A protein surface that mixes carboxylates with nonpolar side chains poses a chemical problem: a binder must cover the greasy patches without paying too much to strip water from the charges between them. The largely helical site considered here, on a DUF86 domain-containing protein, was such a surface, and the binder was an antibody Fv. All structures and binding outcomes below were computed, not measured.

Target sequence: MNDRDLTILKKMIRYADEIEWTIEKMNLDFEMFESDFIAKNAIAMCILQIGELVGKLTEETKKKYNKMPWKDIRSIRNIAAHNYGELDNEVLWETVTDDIPKLKDYCENILSENNN

Starting antibody: VH: EVQLLESGGGLVQPGGSLRLSCAASGFTVSDYEMSWVRQAPGKGLEWVSSIKILRGTTYYADSVKGRFTISRDNSKNTLYLQMNSLRAEDTAVYYCARKKLFFAYGEDDFEVWGQGTTVTVSS VL: QAVLTQPASLSASPGASASLTCTLRSGINVENKLIYWYQQKPGSPPQYLLRYLSDSDKQQGSGVPSRFSGSKDASANAGILLISGLQSEDEADYYCMILASGGEVFGGGTKLTVL

Co-folded model of the target and the binder:
Amino acid sequence: MNDRDLTILKKMIRYADEIEWTIEKMNLDFEMFESDFIAKNAIAMCILQIGELVGKLTEETKKKYNKMPWKDIRSIRNIAAHNYGELDNEVLWETVTDDIPKLKDYCENILSENNN
Amino acid sequence: EVQLLESGGGLVQPGGSLRLSCAASGFTVSDYEMSWVRQAPGKGLEWVSSIKILRGTTYYADSVKGRFTISRDNSKNTLYLQMNSLRAEDTAVYYCARKKLFFAYGEDDFEVWGQGTTVTVSS
Amino acid sequence: QAVLTQPASLSASPGASASLTCTLRSGINVENKLIYWYQQKPGSPPQYLLRYLSDSDKQQGSGVPSRFSGSKDASANAGILLISGLQSEDEADYYCMILASGGEVFGGGTKLTVL
Repeated sequence: MNDRDLTILKKMIRYADEIEWTIEKMNLDFEMFESDFIAKNAIAMCILQIGELVGKLTEETKKKYNKMPWKDIRSIRNIAAHNYGELDNEVLWETVTDDIPKLKDYCENILSENNN
Repeated sequence: EVQLLESGGGLVQPGGSLRLSCAASGFTVSDYEMSWVRQAPGKGLEWVSSIKILRGTTYYADSVKGRFTISRDNSKNTLYLQMNSLRAEDTAVYYCARKKLFFAYGEDDFEVWGQGTTVTVSS
Repeated sequence: QAVLTQPASLSASPGASASLTCTLRSGINVENKLIYWYQQKPGSPPQYLLRYLSDSDKQQGSGVPSRFSGSKDASANAGILLISGLQSEDEADYYCMILASGGEVFGGGTKLTVL
């Protein structure tokens, strides 16, 4: 795997950490998330960046790690970019509390396989 | 081939217990959000419980909270529904459903339902 | 007050169109909700048809004919399943579903009769 793709994966992890840290630091639950536009904006920006970063990965890397739903992960940036006020809050909350941590785990496993 | 096969239904008295099983083949249960959905005779669909992908966080309908427990055994690739303190209104066909892979909202190839197992709660 | 309301039944002729509504309770804005649709034939489990948020964010189920489509009526606060070119095999129960704060919520279902 080339060094650029490894750097992209590391950046994706950093944004995932920022989402998790935001939730923890603000002690967010769904009700607070639904009503707090500051928290929602901060998290949406992280999601946007993760989706953009997936678009920069080489096709070789995406084919090698084809268990990752790269197309769906990339598509989440469209939700953050196009229809911010039209987002389904329950779907977005599930994305940030369940999908993002799983994404982080997969990225960490890929890095572990390539750093040692 | 992706399949879900429910079992463990039957006739039980009010206040009794049953454990439903959902054996999965063709995929790994822990990679997907899994749900139980029930349908009383002649009635519509009612969501019962879900177990999320990471950490196995569980969610329950208000009608079953404190009485039902969803779980999975990854070594057996099986989803369970432990049903305690059963009531007549719990009488239904219980479906096991594979909902989605992470991030894969609305992908049709991911949502799969079993054939159902019947639970009858009657004196 | 039910979270999702569907008419109990609807009849339409072969070749015509049917418009099945799923009305959300006051306090939930349909324009912000991802609406999932399912078909259930007698004696069978439900089958996923499609989901709809907007024309730019929708997904058709695999093998689901293009004559099935989703939309919304914002003035009625309702999701819509449109079935065009009705065929006899479209006779079934149809359910809408949304994710709510407590989990999945299904509508009561609409029995579509094709006569």

Numbering runs sequentially along each chain and follows no antibody scheme. Each substitution was made in the working design, the best variant up to that point.

## Design 1: light-chain serine 101 to alanine

Light-chain Ser101, in CDR-L3, rested against target Phe30 and hydrogen-bonded through its backbone to target Glu90. The short version for alanine: predicted binding was worse. The variant could not be placed reliably on the target. Alanine retains the backbone groups, so the missing hydroxyl may have mattered.

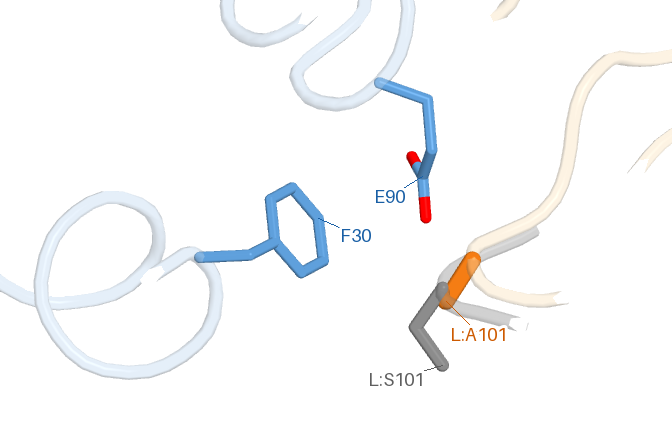
Light-chain serine 101 (gray) to alanine (orange), with target Phe30 and Glu90 in blue. Throughout, dashed lines are the polar contacts of just the one model drawn; some don't hold up in repeat predictions, and the text doesn't count them.

## Design 2: light-chain tyrosine 36 to phenylalanine

Light-chain Tyr36, in CDR-L1, only grazed target Val91. Phenylalanine, when placed in the working design, shifted predicted binding unfavorably. No dependable model of the complex emerged, and so faint a contact did not explain the cost of removing the hydroxyl.

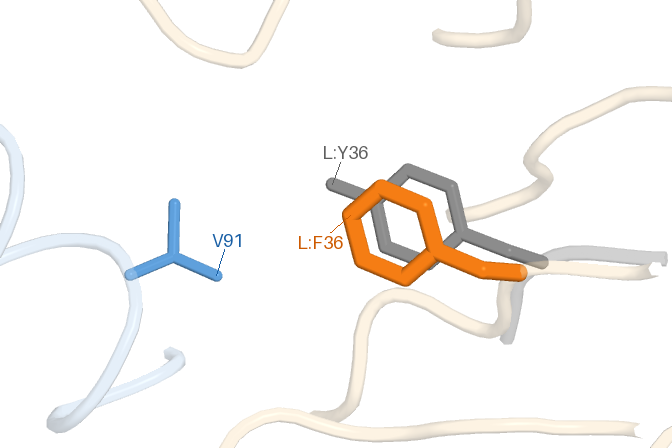
Light-chain tyrosine 36 to phenylalanine, beside target Val91.

## Design 3: heavy-chain tyrosine 105 to glycine

Heavy-chain Tyr105, in CDR-H3, made marginal contact with target Asp99. Predicted affinity after the change to glycine stood below that of the working design. The binding geometry was uncertain, though glycine may have made the loop too flexible.

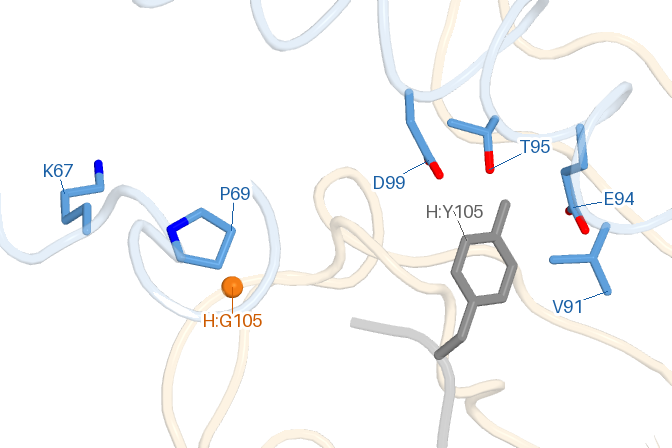
Heavy-chain tyrosine 105 to glycine, overlaid on the earlier pose near target Lys67, Pro69 and Asp99.

## Design 4: heavy-chain tyrosine 105 to asparagine

Consider asparagine in place of the same tyrosine, a small amide for the ring that brushed target Asp99. It hurt predicted binding. Again there was no trustworthy pose, and the result suggested that glycine's flexibility was not the whole story at this position.

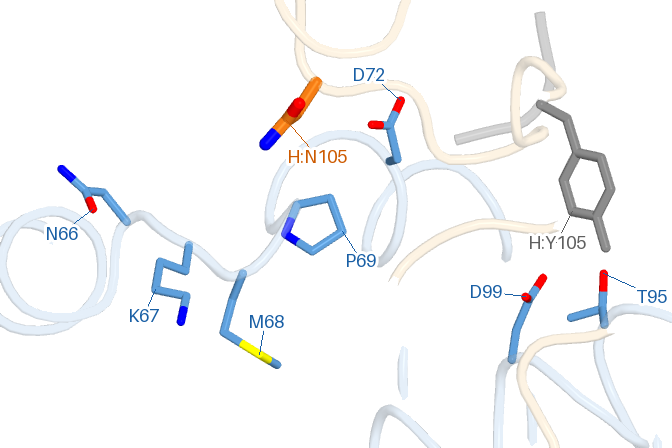
Heavy-chain tyrosine 105 to asparagine, overlaid on the earlier pose near target Lys67, Pro69, Asp72 and Asp99.

## Design 5: light-chain serine 101 to isoleucine

This substitution put a branched hydrocarbon where serine met target Phe30 and Glu90. In short, binding was predicted to be worse. The complex was poorly defined. Since both a small and a large nonpolar residue lost ground, the position probably suited serine's polarity.

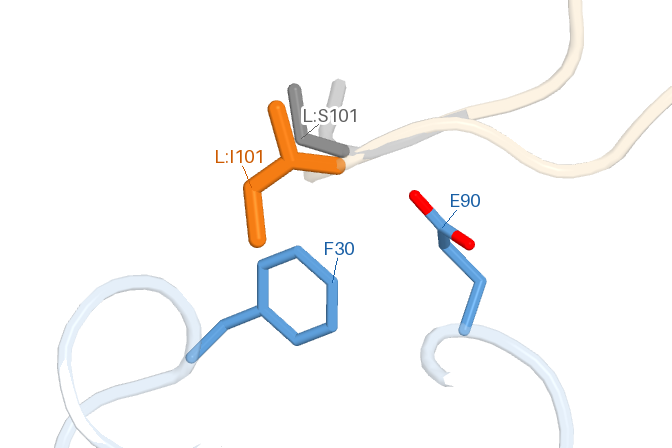
Light-chain serine 101 to isoleucine, with target Phe30 and Glu90.

## Design 6: light-chain leucine 53 to glutamate

Light-chain Leu53, in CDR-L2, had no consistent contact with the target. Placing glutamate there moved computed binding in an unfavorable direction. With no reliable pose, repulsion between the added carboxylate and the acidic site was only a plausible guess.

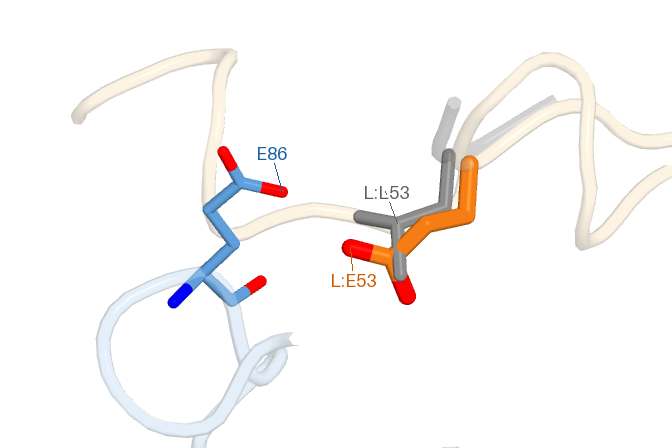
Light-chain leucine 53 to glutamate, overlaid on the earlier pose with target Glu86.

## Design 7: heavy-chain alanine 104 to isoleucine

Heavy-chain Ala104, in CDR-H3, lightly touched target Asp72. With isoleucine, modelled affinity fell below that of the working design. The antibody's placement was unresolved, but a beta-branched, nonpolar side chain may have fitted poorly beside a carboxylate.

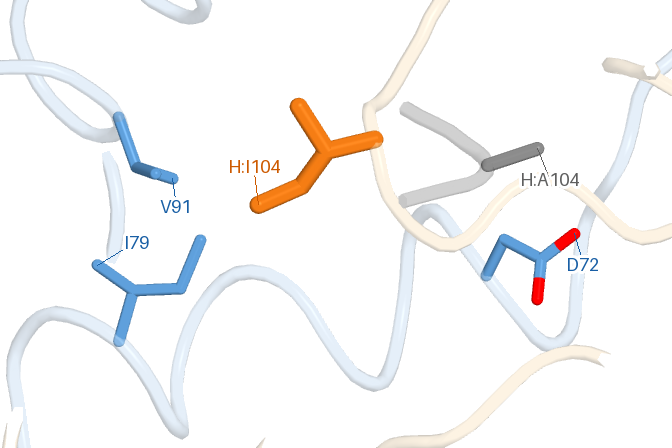
Heavy-chain alanine 104 to isoleucine, with target Asp72, Ile79 and Val91.

## Design 8: heavy-chain tyrosine 105 to serine

Serine was next to replace the tyrosine that skimmed target Asp99. It made no clear difference to predicted binding, and tyrosine stayed. The serine lay just within reach of target Lys67 and Pro69. The ring thus seemed dispensable in this background, although the contacts did not explain why serine was tolerated when glycine and asparagine were not.

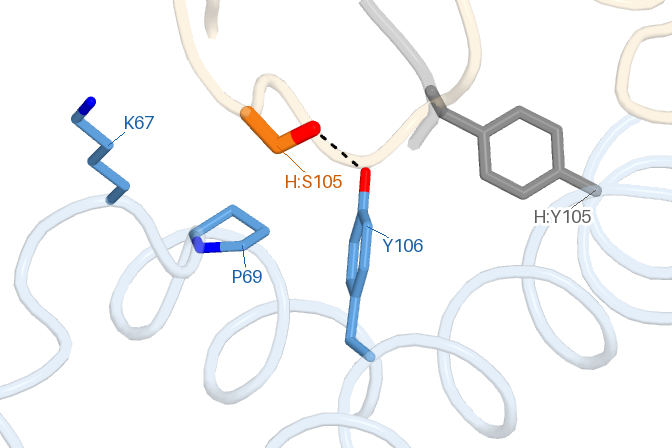
Heavy-chain tyrosine 105 to serine, with the earlier binder overlaid on the new pose near target Lys67, Pro69 and Tyr106.

## Design 9: light-chain lysine 33 to asparagine

Light-chain Lys33, in CDR-L1, lay against target Asp88 and formed salt bridges with it and target Glu90. The short version for asparagine: weaker predicted binding. No pose could be assigned with confidence. A short, neutral amide presumably could not replace a positive charge shared between two carboxylates.

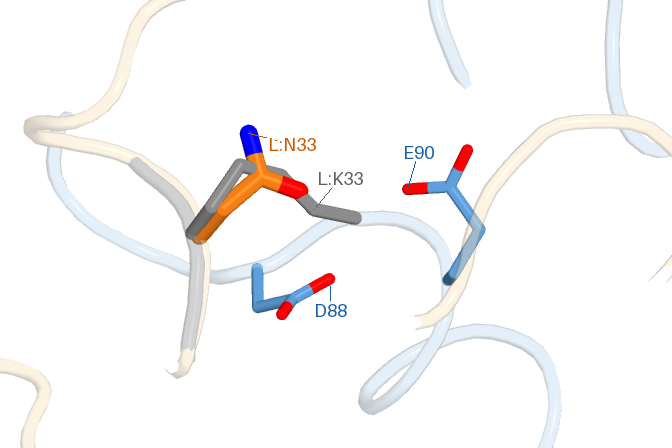
Light-chain lysine 33 to asparagine, overlaid on the earlier pose with target Asp88 and Glu90.

## Design 10: heavy-chain glutamate 33 to arginine

Heavy-chain Glu33, in CDR-H1, held its negative charge close to that of target Glu94. Arginine, when placed in the working design, shifted predicted binding favorably and was carried forward.

It formed a salt bridge with target Glu94. Heavy-chain Lys52 gained a hydrogen bond to target Thr97 and contact with target Asp98, and heavy-chain Leu101 met target Glu94, while light-chain Ser101 lost its backbone bond to target Glu90. Relief of repulsion, the new ion pair, or both could have accounted for the gain.

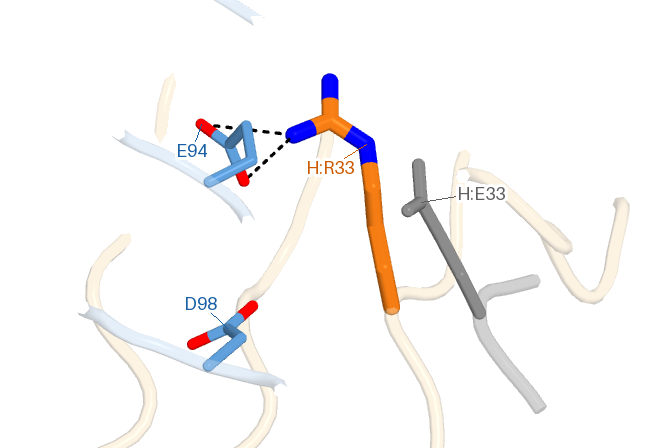
Heavy-chain glutamate 33 to arginine, with target Glu94 and Asp98.

## Design 11: heavy-chain tyrosine 105 to asparagine, revisited

In the new working design, heavy-chain Tyr105 nestled against target Pro69, Lys102 and Tyr106 and hydrogen-bonded to the backbone of target Leu103. Expected affinity after the asparagine substitution stood below that of the working design.

Asparagine made only a hydrogen bond to target Lys102. Light-chain Ser101 and Gly102 gained backbone bonds to target Glu90, but light-chain Lys33 lost its salt bridge to that residue, and heavy-chain Ala104 lost a backbone bond to target Asp72. The amide was probably too small to reproduce the ring's packing.

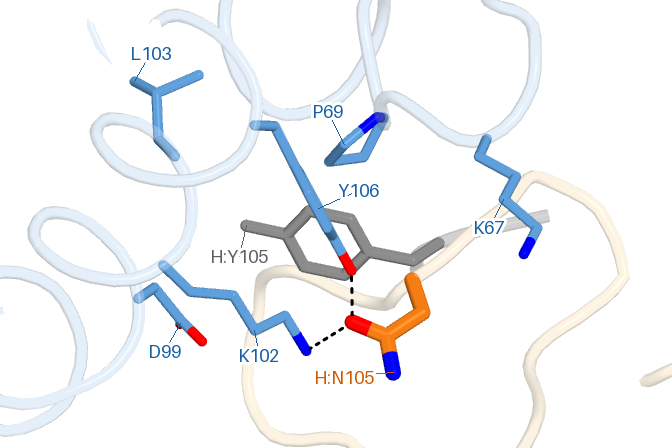
Heavy-chain tyrosine 105 to asparagine, with target Pro69, Lys102, Leu103 and Tyr106.

## Design 12: heavy-chain glycine 106 to aspartate

Take aspartate in place of heavy-chain Gly106, a CDR-H3 residue that shared a backbone-to-backbone hydrogen bond with target Lys67. It left predicted binding about the same and was not kept.

Aspartate merely brushed target Lys67 and Tyr106. Heavy-chain Arg33 and Lys52 gained salt bridges to target Asp98, while heavy-chain Lys52, Leu101 and Phe102 lost contacts with target Thr97, Glu94 and Asp72, respectively. These changes may have cancelled out.

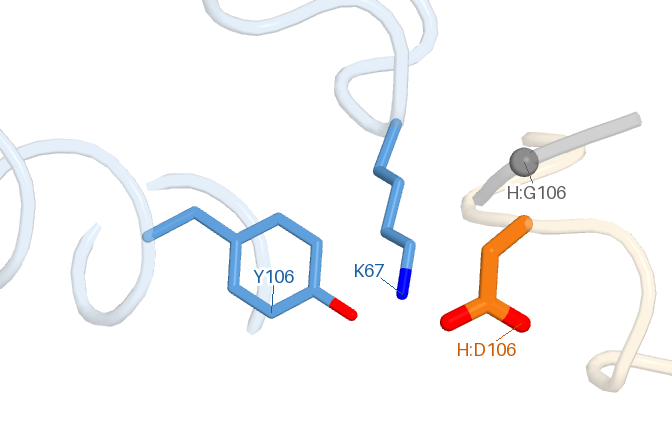
Heavy-chain glycine 106 to aspartate, with target Lys67 and Tyr106.

## Design 13: heavy-chain arginine 33 to glycine

Glycine removed the side chain that paired with target Glu94. In brief, predicted binding was about unchanged, so arginine stayed.

Glycine scarcely reached target Asp98. Heavy-chain Ile53 gained contacts with target Thr97 and Pro101, and heavy-chain Leu54 with target Glu20, while heavy-chain Lys52, Leu101 and Phe102 lost the same contacts as in design 12. The benefit in design 10 therefore probably came largely from removing glutamate, although the new contacts may have compensated for the missing salt bridge.

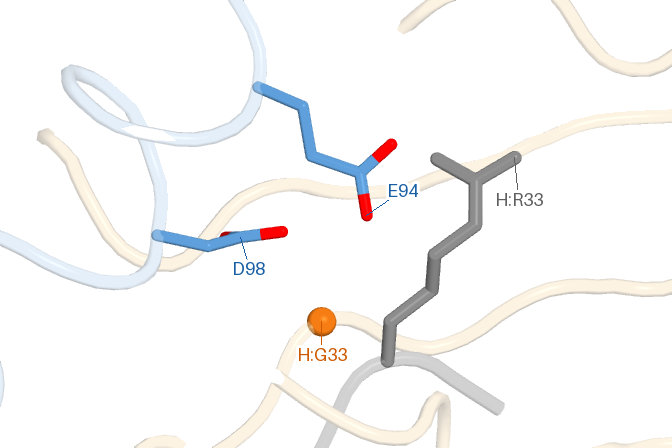
Heavy-chain arginine 33 to glycine, with target Glu94 and Asp98.

## Design 14: heavy-chain threonine 57 to leucine

Heavy-chain Thr57, in CDR-H2, had no lasting contact with the target. Introducing leucine shifted modelled binding favorably, and it joined the working design.

Leucine itself only grazed target Thr97. Nearby, heavy-chain Lys52 gained a salt bridge to target Asp98, and heavy-chain Leu54 and Arg55 settled against target Glu20 and Glu24. Heavy-chain Leu101 and Phe102 and light-chain Asn32 each lost a packing contact. The effect was probably indirect, through the seating of CDR-H2.

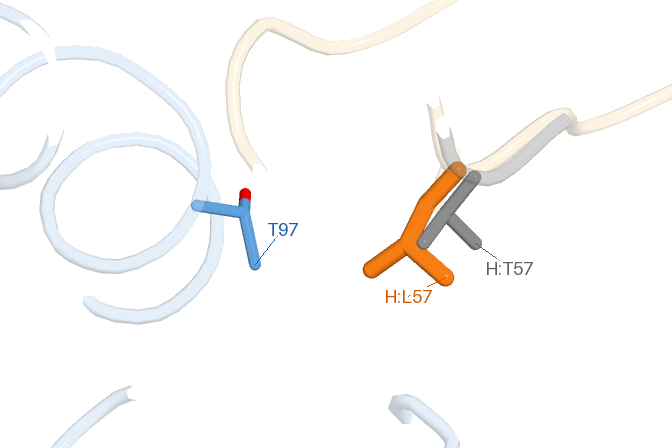
Heavy-chain threonine 57 to leucine, with the earlier binder overlaid on the new pose near target Thr97.

## Design 15: heavy-chain alanine 104 to lysine

Heavy-chain Ala104 now hydrogen-bonded through its backbone to target Asp72. Predicted affinity with lysine stood above that of the working design, and the substitution was kept.

The backbone bond persisted, and heavy-chain Tyr105 switched its hydrogen bond from the backbone of target Leu103 to target Asp99. Lysine formed no salt bridge, so its own contacts did not explain the gain. An unbranched, positive side chain may have suited these acidic surroundings better than isoleucine, though the two were tested in different backgrounds.

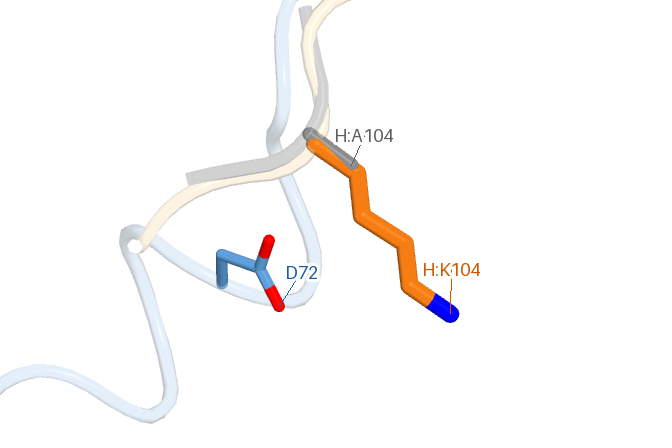
Heavy-chain alanine 104 to lysine, beside target Asp72.

## What the predictions favored

Design 15 was the best overall, with far better predicted binding than the start. It carried three heavy-chain substitutions: glutamate 33 to arginine, threonine 57 to leucine and alanine 104 to lysine.

Final antibody: VH: EVQLLESGGGLVQPGGSLRLSCAASGFTVSDYRMSWVRQAPGKGLEWVSSIKILRGLTYYADSVKGRFTISRDNSKNTLYLQMNSLRAEDTAVYYCARKKLFFKYGEDDFEVWGQGTTVTVSS VL: QAVLTQPASLSASPGASASLTCTLRSGINVENKLIYWYQQKPGSPPQYLLRYLSDSDKQQGSGVPSRFSGSKDASANAGILLISGLQSEDEADYYCMILASGGEVFGGGTKLTVL

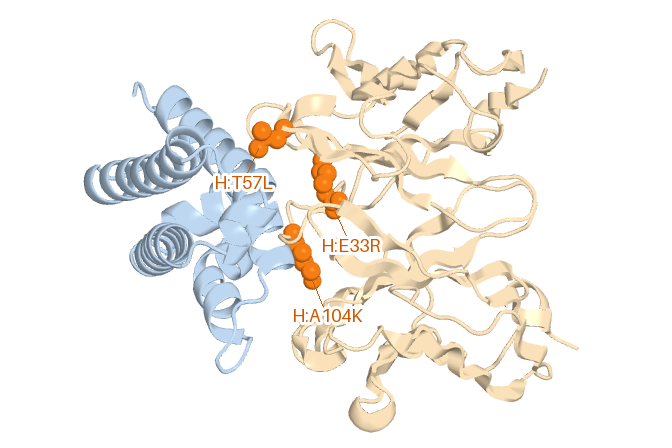
The whole final complex, with the target pale blue, the antibody pale orange and side chains differing from the start as orange spheres.

The heavy chain carried most of the modelled interface. The predictions favored aromatic rings in CDR-H3: heavy-chain Phe102 against target Ile79 and Val91, heavy-chain Phe103 against target Ile73 and Ile76, and heavy-chain Tyr105 against target Pro69 and Tyr106. Nonpolar heavy-chain Ile53 and Leu54 covered target Pro101, while basic heavy-chain Arg33, Lys52 and Arg55 paired with the acidic patch of target Glu94, Asp98 and Glu24. Leucine was preferred at heavy-chain 57, lysine at heavy-chain 104, serine at light-chain 101 and, at least in the starting pose, lysine at light-chain 33.

The predictions disfavored glutamate at heavy-chain 33 or light-chain 53, isoleucine at heavy-chain 104, glycine or asparagine at heavy-chain 105, and loss of the hydroxyl at light-chain 36 or 101. Broadly, they favored covering the nonpolar patches while keeping the binder's carboxylates away from the target's.